The target is copper resistance protein C from Gammaproteobacteria, and the starting design is a nanobody of 126 residues. Both chains are numbered sequentially, so nanobody positions do not follow an antibody numbering scheme.

Target sequence: MKSSNVIRSFALVLAIAAGQFSLQVAHAHAALQQSTPAANAVVASPGQIDLVFNETLIPRASRLKLLMKHGSSTMPIENFTTEIVNNGKTLRAKLPGPLAPGVYTVEYRAVGGDNHPMPGSFSFTVR

Starting design: QVQLQESGGGLVQAGGSLTLSCAVSGLTFSSYAFGWFRQAPGKEREFVAAISSSGDNAYYTDSVKGRFTISRDNAKNTVFLQMNSLKPEDTAVYYCAADDPKGYGIAKSSEEYDYWGQGTQVTVSS

Here is the predicted structure of the unmutated complex.
């Protein structure tokens, strides 16, 4: 009779521990919340690319690269400007002209208030 | 120690021209992108022009496009801003700034630039 209640209590403790772990991960370093274009999206040539983060970035330490798939390698796209908007939470790339159809990868390095660099990447397709 | 030193400012009549220079030391010049910013009395510092580390890409704010030209001379570690057809609204302190090349593209926000000069005054009389 008492052993079944202990098993139920143990499962409840594991559920609480799992919830606490998820909360700690949610409050970690600078993290990408969303992008426009979204990861894996197929879009018409965008005029800009927005990376929205969970916290204010350190602008001089937060950067992005735009790469076009070219066979088995990539080609850098360097003809664009960057700015920090949305109270420091958005890294925006402005494209002066249309992107050619193809697959593009955005590689980024985001640094927030804890000065810990958080690299990441996503891809999108221009039709 | 990184140093950026602007020169070439002064008083000029509307329609005139000036060339600003920015002498750079204490960094690997060819690896950095550079920008010019300006601050008029009572206004916030604003982006004017920037040039990529390769020199292949230059960007200008709309109000100066066609009148101003940014250039760089890697042999002299110097950035230039050629300002033609000057207008009274171009009156400002002009600042040179260096951007650490950890990414692609040209930064337009002043907060993205690592090193700054002291500024040079440009005054355009009507």
């Amino acid at each position: 009779m008492k052993s079944s209640n202990v098993i139920r209590s143990f499962a409840l403790v594991l559920a609480i521990a799992a919830g606490q772990f998820s909360l700690q991960v949610a409050h970690a370093h600078a993290a990408l919340q969303q992008s426009t274009p979204a990861a894996n999206a197929v879009v018409a040539s965008p005029g800009q690319i927005d990376l929205v983060f969970n916290e204010t970035l350190i602008p001089r330490a937060s950067r992005l690269k735009l790469l076009m798939k070219h066979g088995s390698s990539t080609m850098p796209i360097e003809n664009f400007t960057t700015e920090i908007v949305n109270n420091g939470k958005t890294l925006r790339a402005k494209l002066p002209g249309p992107l050619a159809p193809g697959v593009y990868t955005v590689e980024y390095r985001a640094v927030g208030g804890d000065n810990h660099p958080m690299p990441g990447s996503f891809s999108f397709t221009v039709r | 120690q990184v140093q950026l030193q602007e020169s070439g400012g002064g008083l000029v009549q509307a329609g005139g021209s000036l060339t600003l220079s920015c002498a750079v030391s204490g960094l690997t010049f060819s690896s950095y992108a550079f920008g010019w910013f300006r601050q008029a009395p009572g206004k916030e510092r604003e982006f004017v022009a920037a040039i990529s580390s390769s020199g292949d890409n230059a960007y200008y704010t709309d109000s100066v496009k066609g009148r101003f030209t940014i250039s760089r001379d890697n042999a002299k570690n110097t950035v230039f801003l050629q300002m033609n057809s000057l207008k009274p609204e171009d009156t400002a302190v002009y600042y040179c700034a260096a951007d650490d090349p950890k990414g692609y593209g040209i930064a337009k926000s002043s907060e993205e630039y690592d090193y700054w000069g002291q500024g040079t005054q440009v005054t355009v009389s009507s």

Structures and outcomes alike come from computation, not from an assay.

The nanobody engages the target mostly through CDR3. Its I106 and K108 make backbone-to-backbone hydrogen bonds with target F80 and T82, where a loop runs into a strand, and its S109 bonds to the backbone of target I84. Binder Y104 pairs with the backbone of L64 on another target strand and lies against K65, L67, P76, E78 and F80.

Nearby, binder D99 forms a salt bridge with target R63, binder K102 rests on the same arginine, and binder E111 and E112 cover target P59 in a helix. From CDR2, Y59 hydrogen-bonds to target N79 and F80 and touches T81 and P96. Each candidate is compared with the incumbent, the best design up to that point.

## Candidate 1: P101F

P101F sharply weakens predicted binding. The CDR3 proline has no steady contact with the target, and with phenylalanine in its place the model finds no reliable pose. Proline restricts the backbone, so it may help shape the starting loop, but no lost contact explains the result. The starting design remains the incumbent.

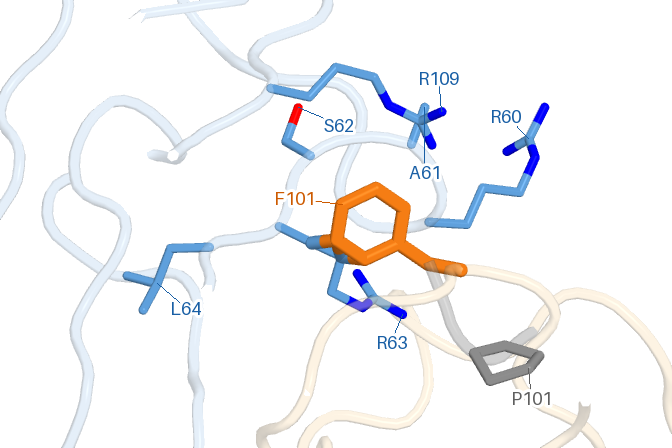
P101F near target R60, A61, R63 and R109, with the old side chain in gray, the new one in orange and target residues in blue. Only one of the repeated predictions is pictured each time, with dashes for its possible hydrogen bonds; the text goes by what most predictions agree on, which may be fewer bonds.

## Candidate 2: G105V

Per the model, G105V moves binding steeply downward. Binder G105 only grazes target E78 and F80, and the valine variant cannot be placed with confidence. The glycine sits between Y104 and I106, which both pair with the target backbone, so a branched side chain may lack room or disturb that turn. The mutation is dropped.

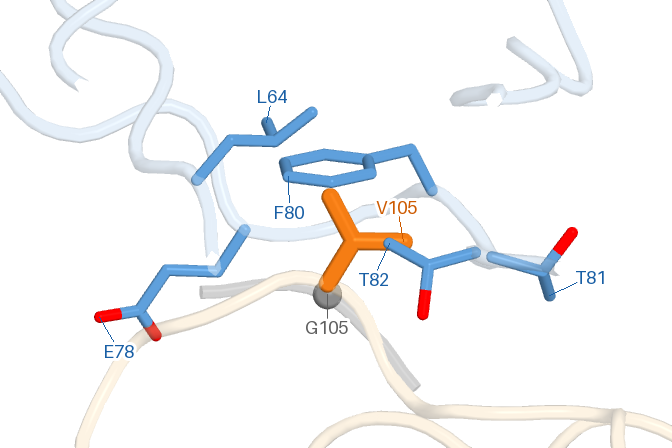
G105V, laid onto the incumbent's pose, beside target L64, E78, F80, T81 and T82.

## Candidate 3: G103D

G103D is expected to weaken the complex greatly. Binder G103 brushes target R63, L64 and K65, and with aspartate there no dependable pose emerges. An acid might seem to suit the basic neighbors, but glycine's small size or backbone freedom probably matters more. The incumbent stands.

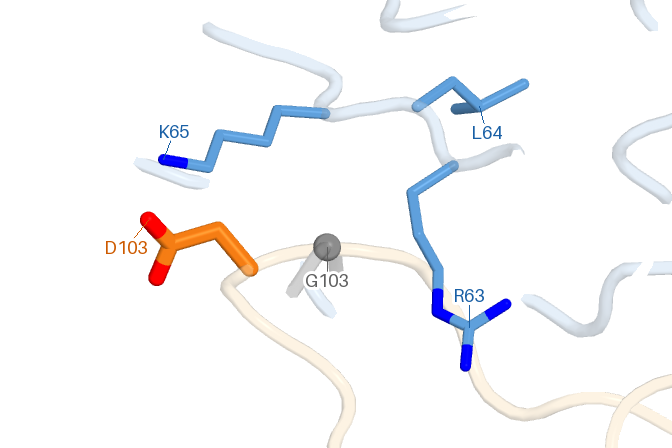
G103D, superimposed on the incumbent's pose, next to target R63, L64 and K65.

## Candidate 4: P101F, K108T and E112Q

Together, P101F, K108T and E112Q are favorable for predicted binding. Binder F101 now rests on target R63. T108 keeps the lysine's contact with target T81 and its backbone pairing with T82, and adds a hydrogen bond to the T82 backbone. Q112 retains the glutamate's bonds to target R63 and T82 and extends its packing from P59 and I84 to R63 and E83. Meanwhile, binder Y104 loses its backbone bond to target L64 and its contact with L67 and F80.

Threonine suits an extended backbone, and a neutral amide may sit more easily than an acid beside target E83. No single mutation can take the credit, though P101F's poor showing alone suggests that the others matter. All three are carried forward in the new incumbent.

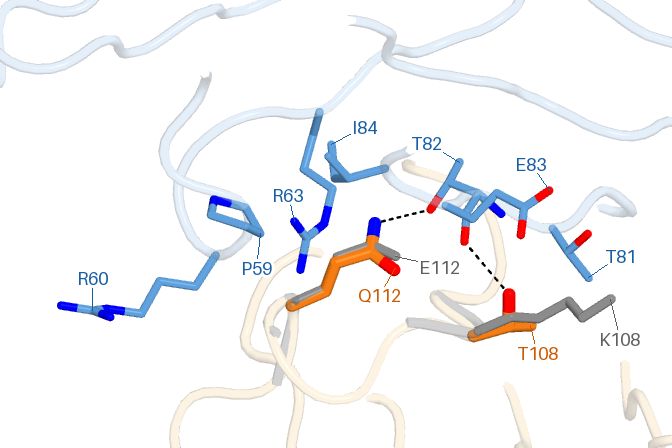
E112Q and K108T with target P59, R60, R63 and the stretch from T81 to I84.

## Candidate 5: G103D

On the new background, G103D pushes modelled binding downward. The glycine now lightly touches target K65 and E78, and the aspartate brings its negative charge close to E78. Repulsion plausibly adds to the cost of giving up glycine. G103 stays.

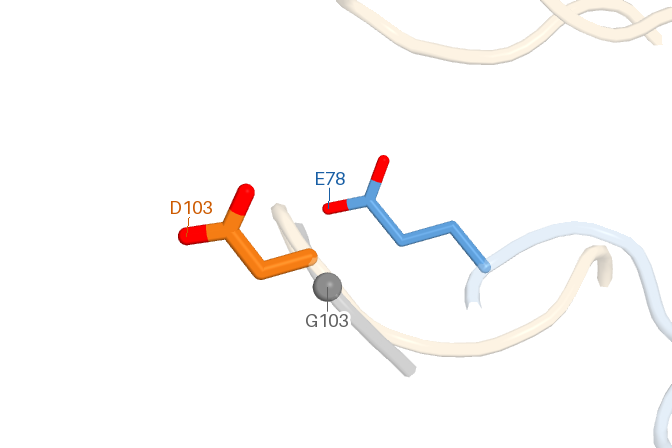
G103D beside target E78.

## Candidate 6: D114Y

Against the incumbent, D114Y is predicted to be about equivalent. Binder D114, late in CDR3, lies against target R60 and forms a salt bridge with it. Tyrosine keeps the packing and gives up the charge pairing. Either the ring compensates or the bridge is worth little, as is common for exposed ones. The mutation is not adopted.

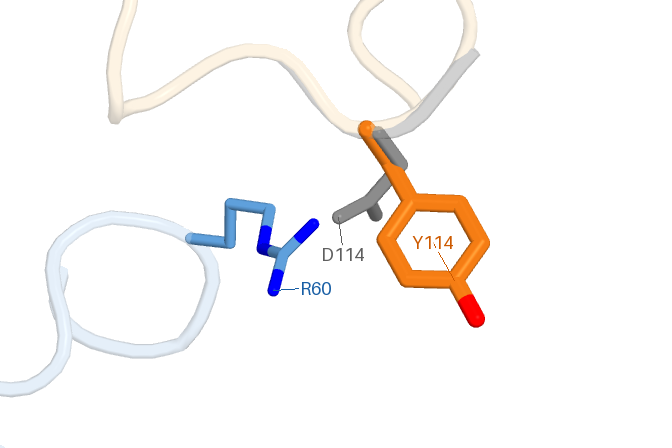
D114Y next to target R60.

## Candidate 7: D114G

D114G improves predicted binding. Both the salt bridge and the packing against target R60 disappear, leaving only a glancing touch, so the contacts do not account for the gain. Glycine may let the end of CDR3 settle in a way that neither aspartate nor tyrosine allows. This candidate becomes the incumbent.

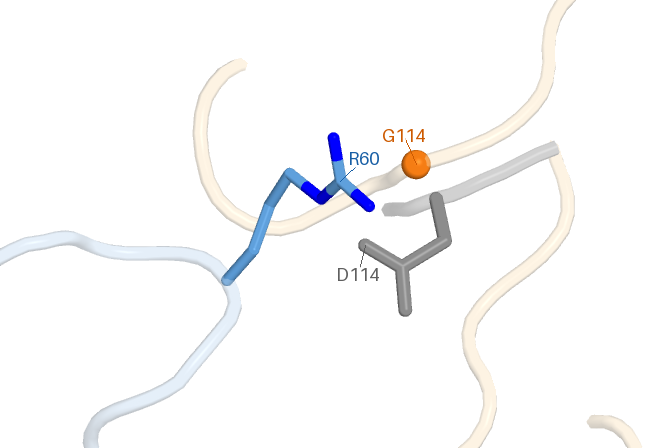
D114G next to target R60.

## Candidate 8: D99K, I106T and G114D

With D99K, I106T and G114D, computed binding falls a long way. Binder K99 hydrogen-bonds to the backbone of target R60 in place of the aspartate's salt bridge with R63. T106 keeps the backbone pairing with target F80 and T82 and adds a bond to T82, while the restored D114 hardly reaches R60. The pose shifts, separating binder F101 from target A61 and binder Q112 from target E83.

Reversing a charge beside arginines is a likely culprit, but the candidate also undoes D114G, and the effects cannot be separated. None of the three is kept.

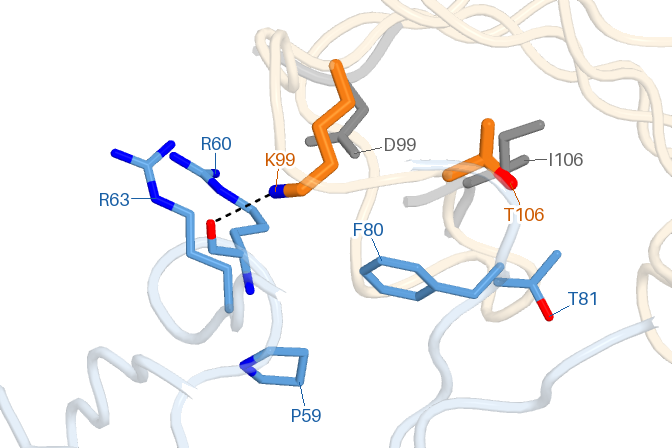
I106T and D99K with target P59, R60, R63, F80 and T81.

## Candidate 9: I106L

I106L is expected to leave the complex essentially unchanged. Leucine makes the same backbone bonds to target F80 and T82 as isoleucine. The position appears to work mainly through its main chain, which a similarly sized aliphatic residue preserves. The incumbent keeps I106.

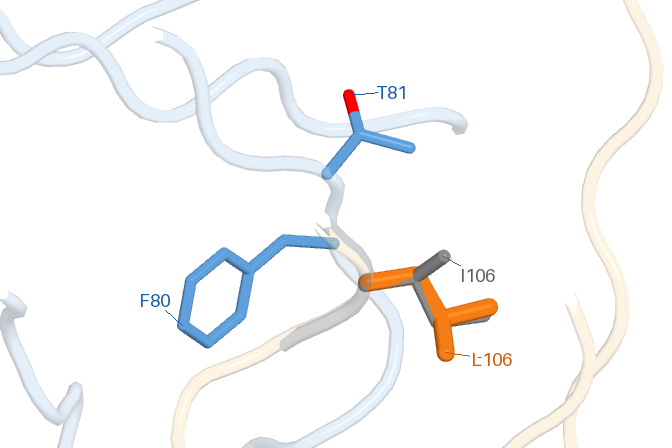
I106L beside target F80 and T81.

## Candidate 10: S109T, Q112Y and Y113F

The combination of S109T, Q112Y and Y113F is strongly unfavorable for predicted binding. In the incumbent, binder S109 touches target E83 and bonds to the I84 backbone, Q112 fits among target P59, E83 and I84 while bonding to R63 and T82, and Y113 just skims target R60. The variant has no trustworthy pose. A large ring at the closely surrounded position 112 is the most suspect change, although nothing isolates it. All three are dropped.

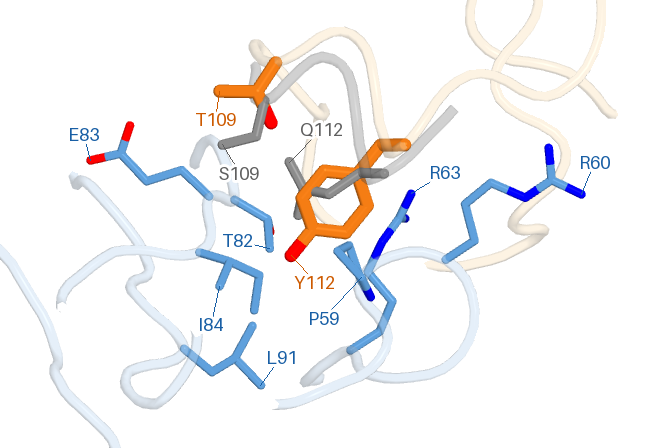
Q112Y and S109T among target P59, R60, R63, T82, E83, I84 and L91.

## Candidate 11: I106F

I106F pushes predicted binding downward. The backbone pairing with target F80 and T82 survives, but the surroundings rearrange. Binder Y104 leaves target R63 for P76, E78 and F80, binder N57 loses target N79, and binder F101 loses target A61. Since leucine is tolerated, the bulkier ring may be nudging its neighbors out of place. The incumbent is unchanged.

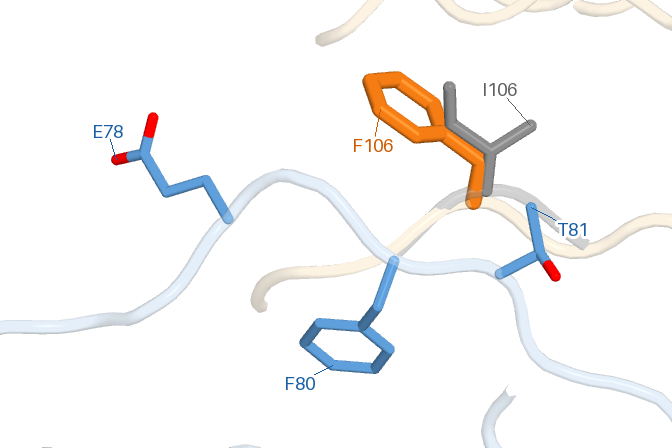
I106F near target E78, F80 and T81.

## Candidate 12: G103W

Compared with the incumbent, G103W is modelled as weaker. Where glycine only skirts target K65 and E78, tryptophan spreads over target R63, L64, K65 and R109, and binder Q112 loses touch with target E83. The added surface does not pay off. With aspartate also disfavored, the loop seems to need glycine's compactness or flexibility here, and G103 is retained.

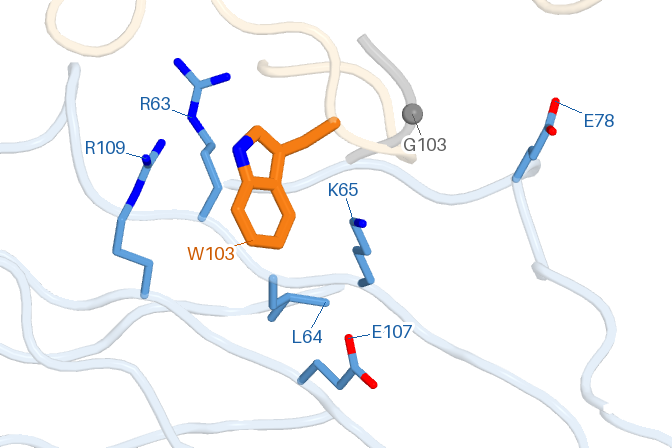
G103W with target R63, L64, K65, E78, E107 and R109.

## Candidate 13: G114W

G114W weakens predicted binding by a wide margin. Tryptophan replaces a faint contact with packing on target R60 and a hydrogen bond to its backbone, while binder F101 comes off target A61. Aspartate and tyrosine also engage R60 more than glycine does and also fare less well, which suggests that a side chain here costs the loop more than it earns. G114 stays.

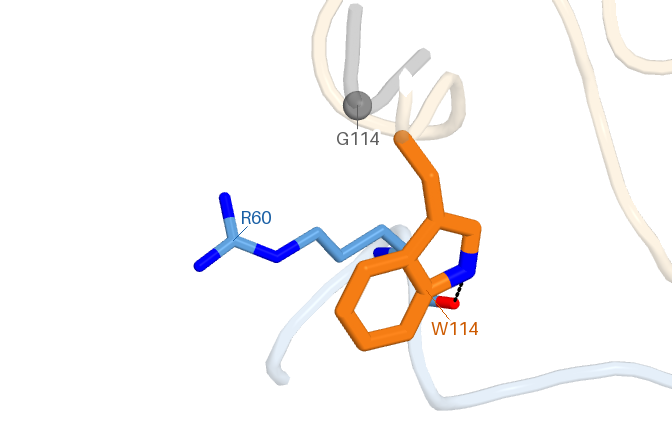
G114W next to target R60.

## Candidate 14: Y59S, G103D and Y104M

Per the model, Y59S, G103D and Y104M together move binding downward. In CDR2, serine barely reaches target T81, on which the tyrosine rests. Binder D103, like the glycine, only brushes target K65 and E78. M104 keeps the tyrosine's contact with target R63 and K65 but loses L64. Removing the rings thins the interface, yet G103D is unfavorable by itself, so the value of either tyrosine remains uncertain. The set is not adopted.

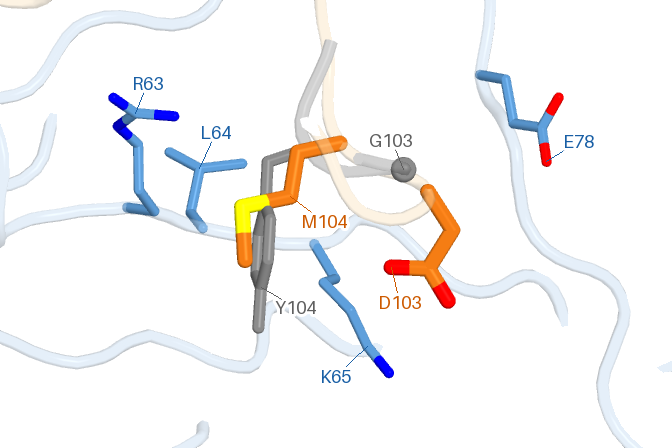
Y104M and G103D near target R63, L64, K65 and E78.

## Candidate 15: G105V, S109Y and G114Y

G105V, S109Y and G114Y are jointly expected to weaken the complex severely. They enlarge three small binder residues: G105 beside target E78 and F80, S109 at target E83 and I84, and G114 near target R60. The model cannot settle on a pose. G105V alone does the same to the starting design and could be enough here, so little can be concluded about S109Y. The incumbent stands.

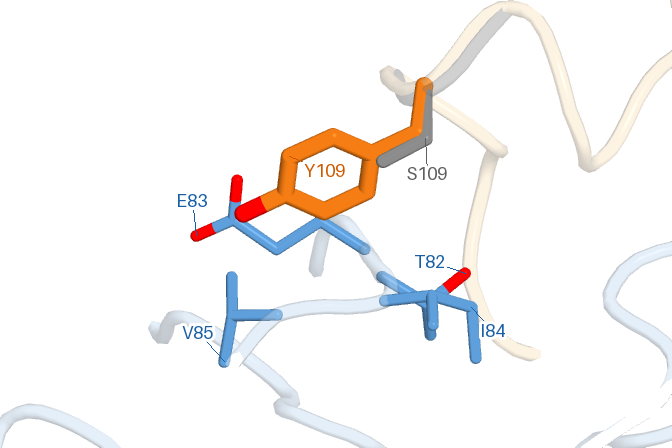
S109Y, laid onto the incumbent's pose, beside target T82, E83, I84 and V85.

## Candidate 16: A107Y

A107Y is highly unfavorable for computed binding. The alanine lies between the backbone-pairing residues I106 and T108 and makes slight contact with target R63 and T82. Tyrosine gains a hydrogen bond to R63, while binder F101 loses target A61. The ring probably crowds a tight part of the interface, outweighing the new bond. A107 is kept.

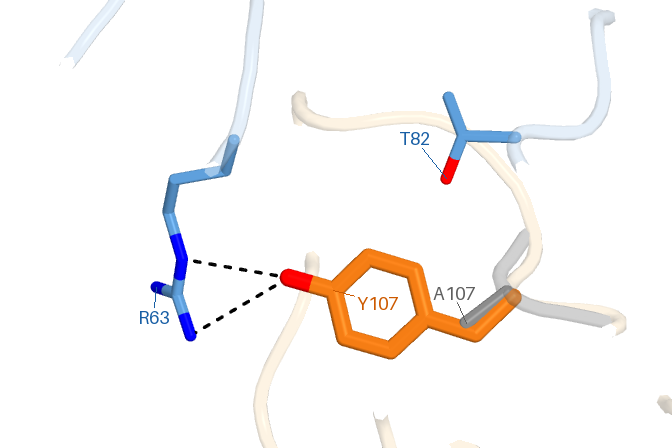
A107Y with target R63 and T82.

## Candidate 17: F101E

F101E pushes predicted binding upward. The phenylalanine lies against target R60, A61, R63 and R109, whereas the glutamate holds no steady contact. Binder Y104 regains its backbone bond to target L64 and picks up P76 and E78, giving up its packing on R63 and L64. Binder N57 loses target N79.

An acid may suit this arginine-rich patch through longer-range attraction, though no salt bridge appears. Removing the ring may also free Y104 to return to much the same seat it has with proline at 101. The mutation is kept.

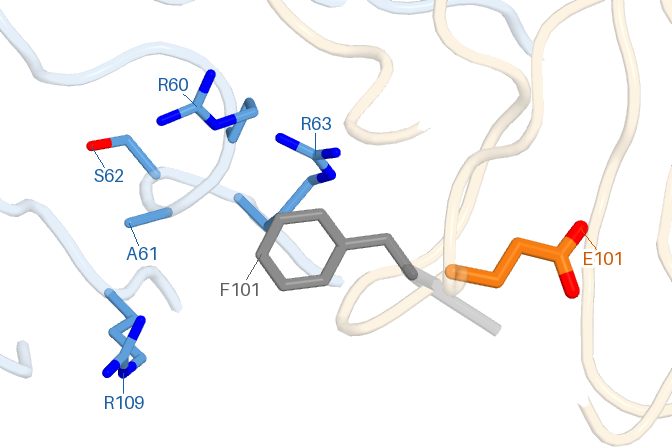
F101E near target R60, A61, S62, R63 and R109.

## The resulting design

Candidate 17 is the best design overall. It differs from the start by P101E, K108T, E112Q and D114G, is predicted to bind far better, and has a confidently modelled interface.

Final sequence: QVQLQESGGGLVQAGGSLTLSCAVSGLTFSSYAFGWFRQAPGKEREFVAAISSSGDNAYYTDSVKGRFTISRDNAKNTVFLQMNSLKPEDTAVYYCAADDEKGYGIATSSEQYGYWGQGTQVTVSS

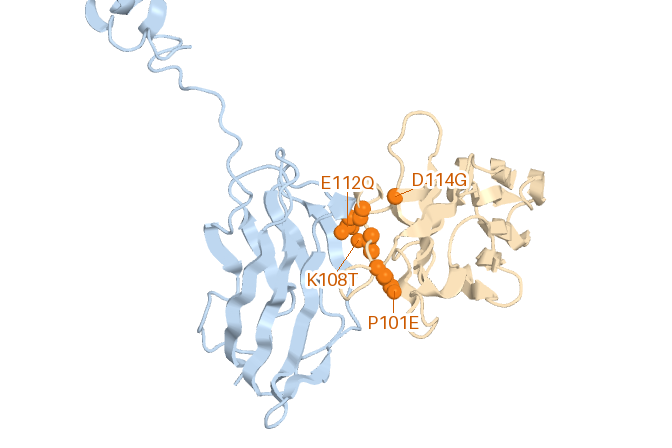
The whole final complex, with the target in pale blue, the binder in pale orange and the side chains that differ from the start as orange spheres.

## What this target wants

The predictions favor a CDR3 that pairs with the target's backbone: binder Y104 with target L64, I106 and T108 with target F80 and T82, and S109 with target I84. Position 106 accepts isoleucine or leucine but not phenylalanine. Threonine at 108 and glutamine at 112, introduced together, supply hydrogen bonds to target T82, with Q112 also packing on P59, E83 and I84.

The best design keeps an acid at 99 to pair with target R63, tyrosine at 104 to cover the patch from target K65 and L67 to P76, E78 and F80, and Y59 and E111 against target T81 and P59. These residues, like S109, are not tested singly. At 101, glutamate is preferred to phenylalanine despite touching less.

The predictions also favor keeping the loop's small residues small, with glycine at 103, 105 and 114 and alanine at 107. They argue against an acid at 103 near target E78 and, less certainly, against a positive charge at 99 or a ring at 112. Large aromatics at 103, 107 and 114 all gain contacts yet lower predicted binding, so added contact is a poor reason to put bulk into this loop.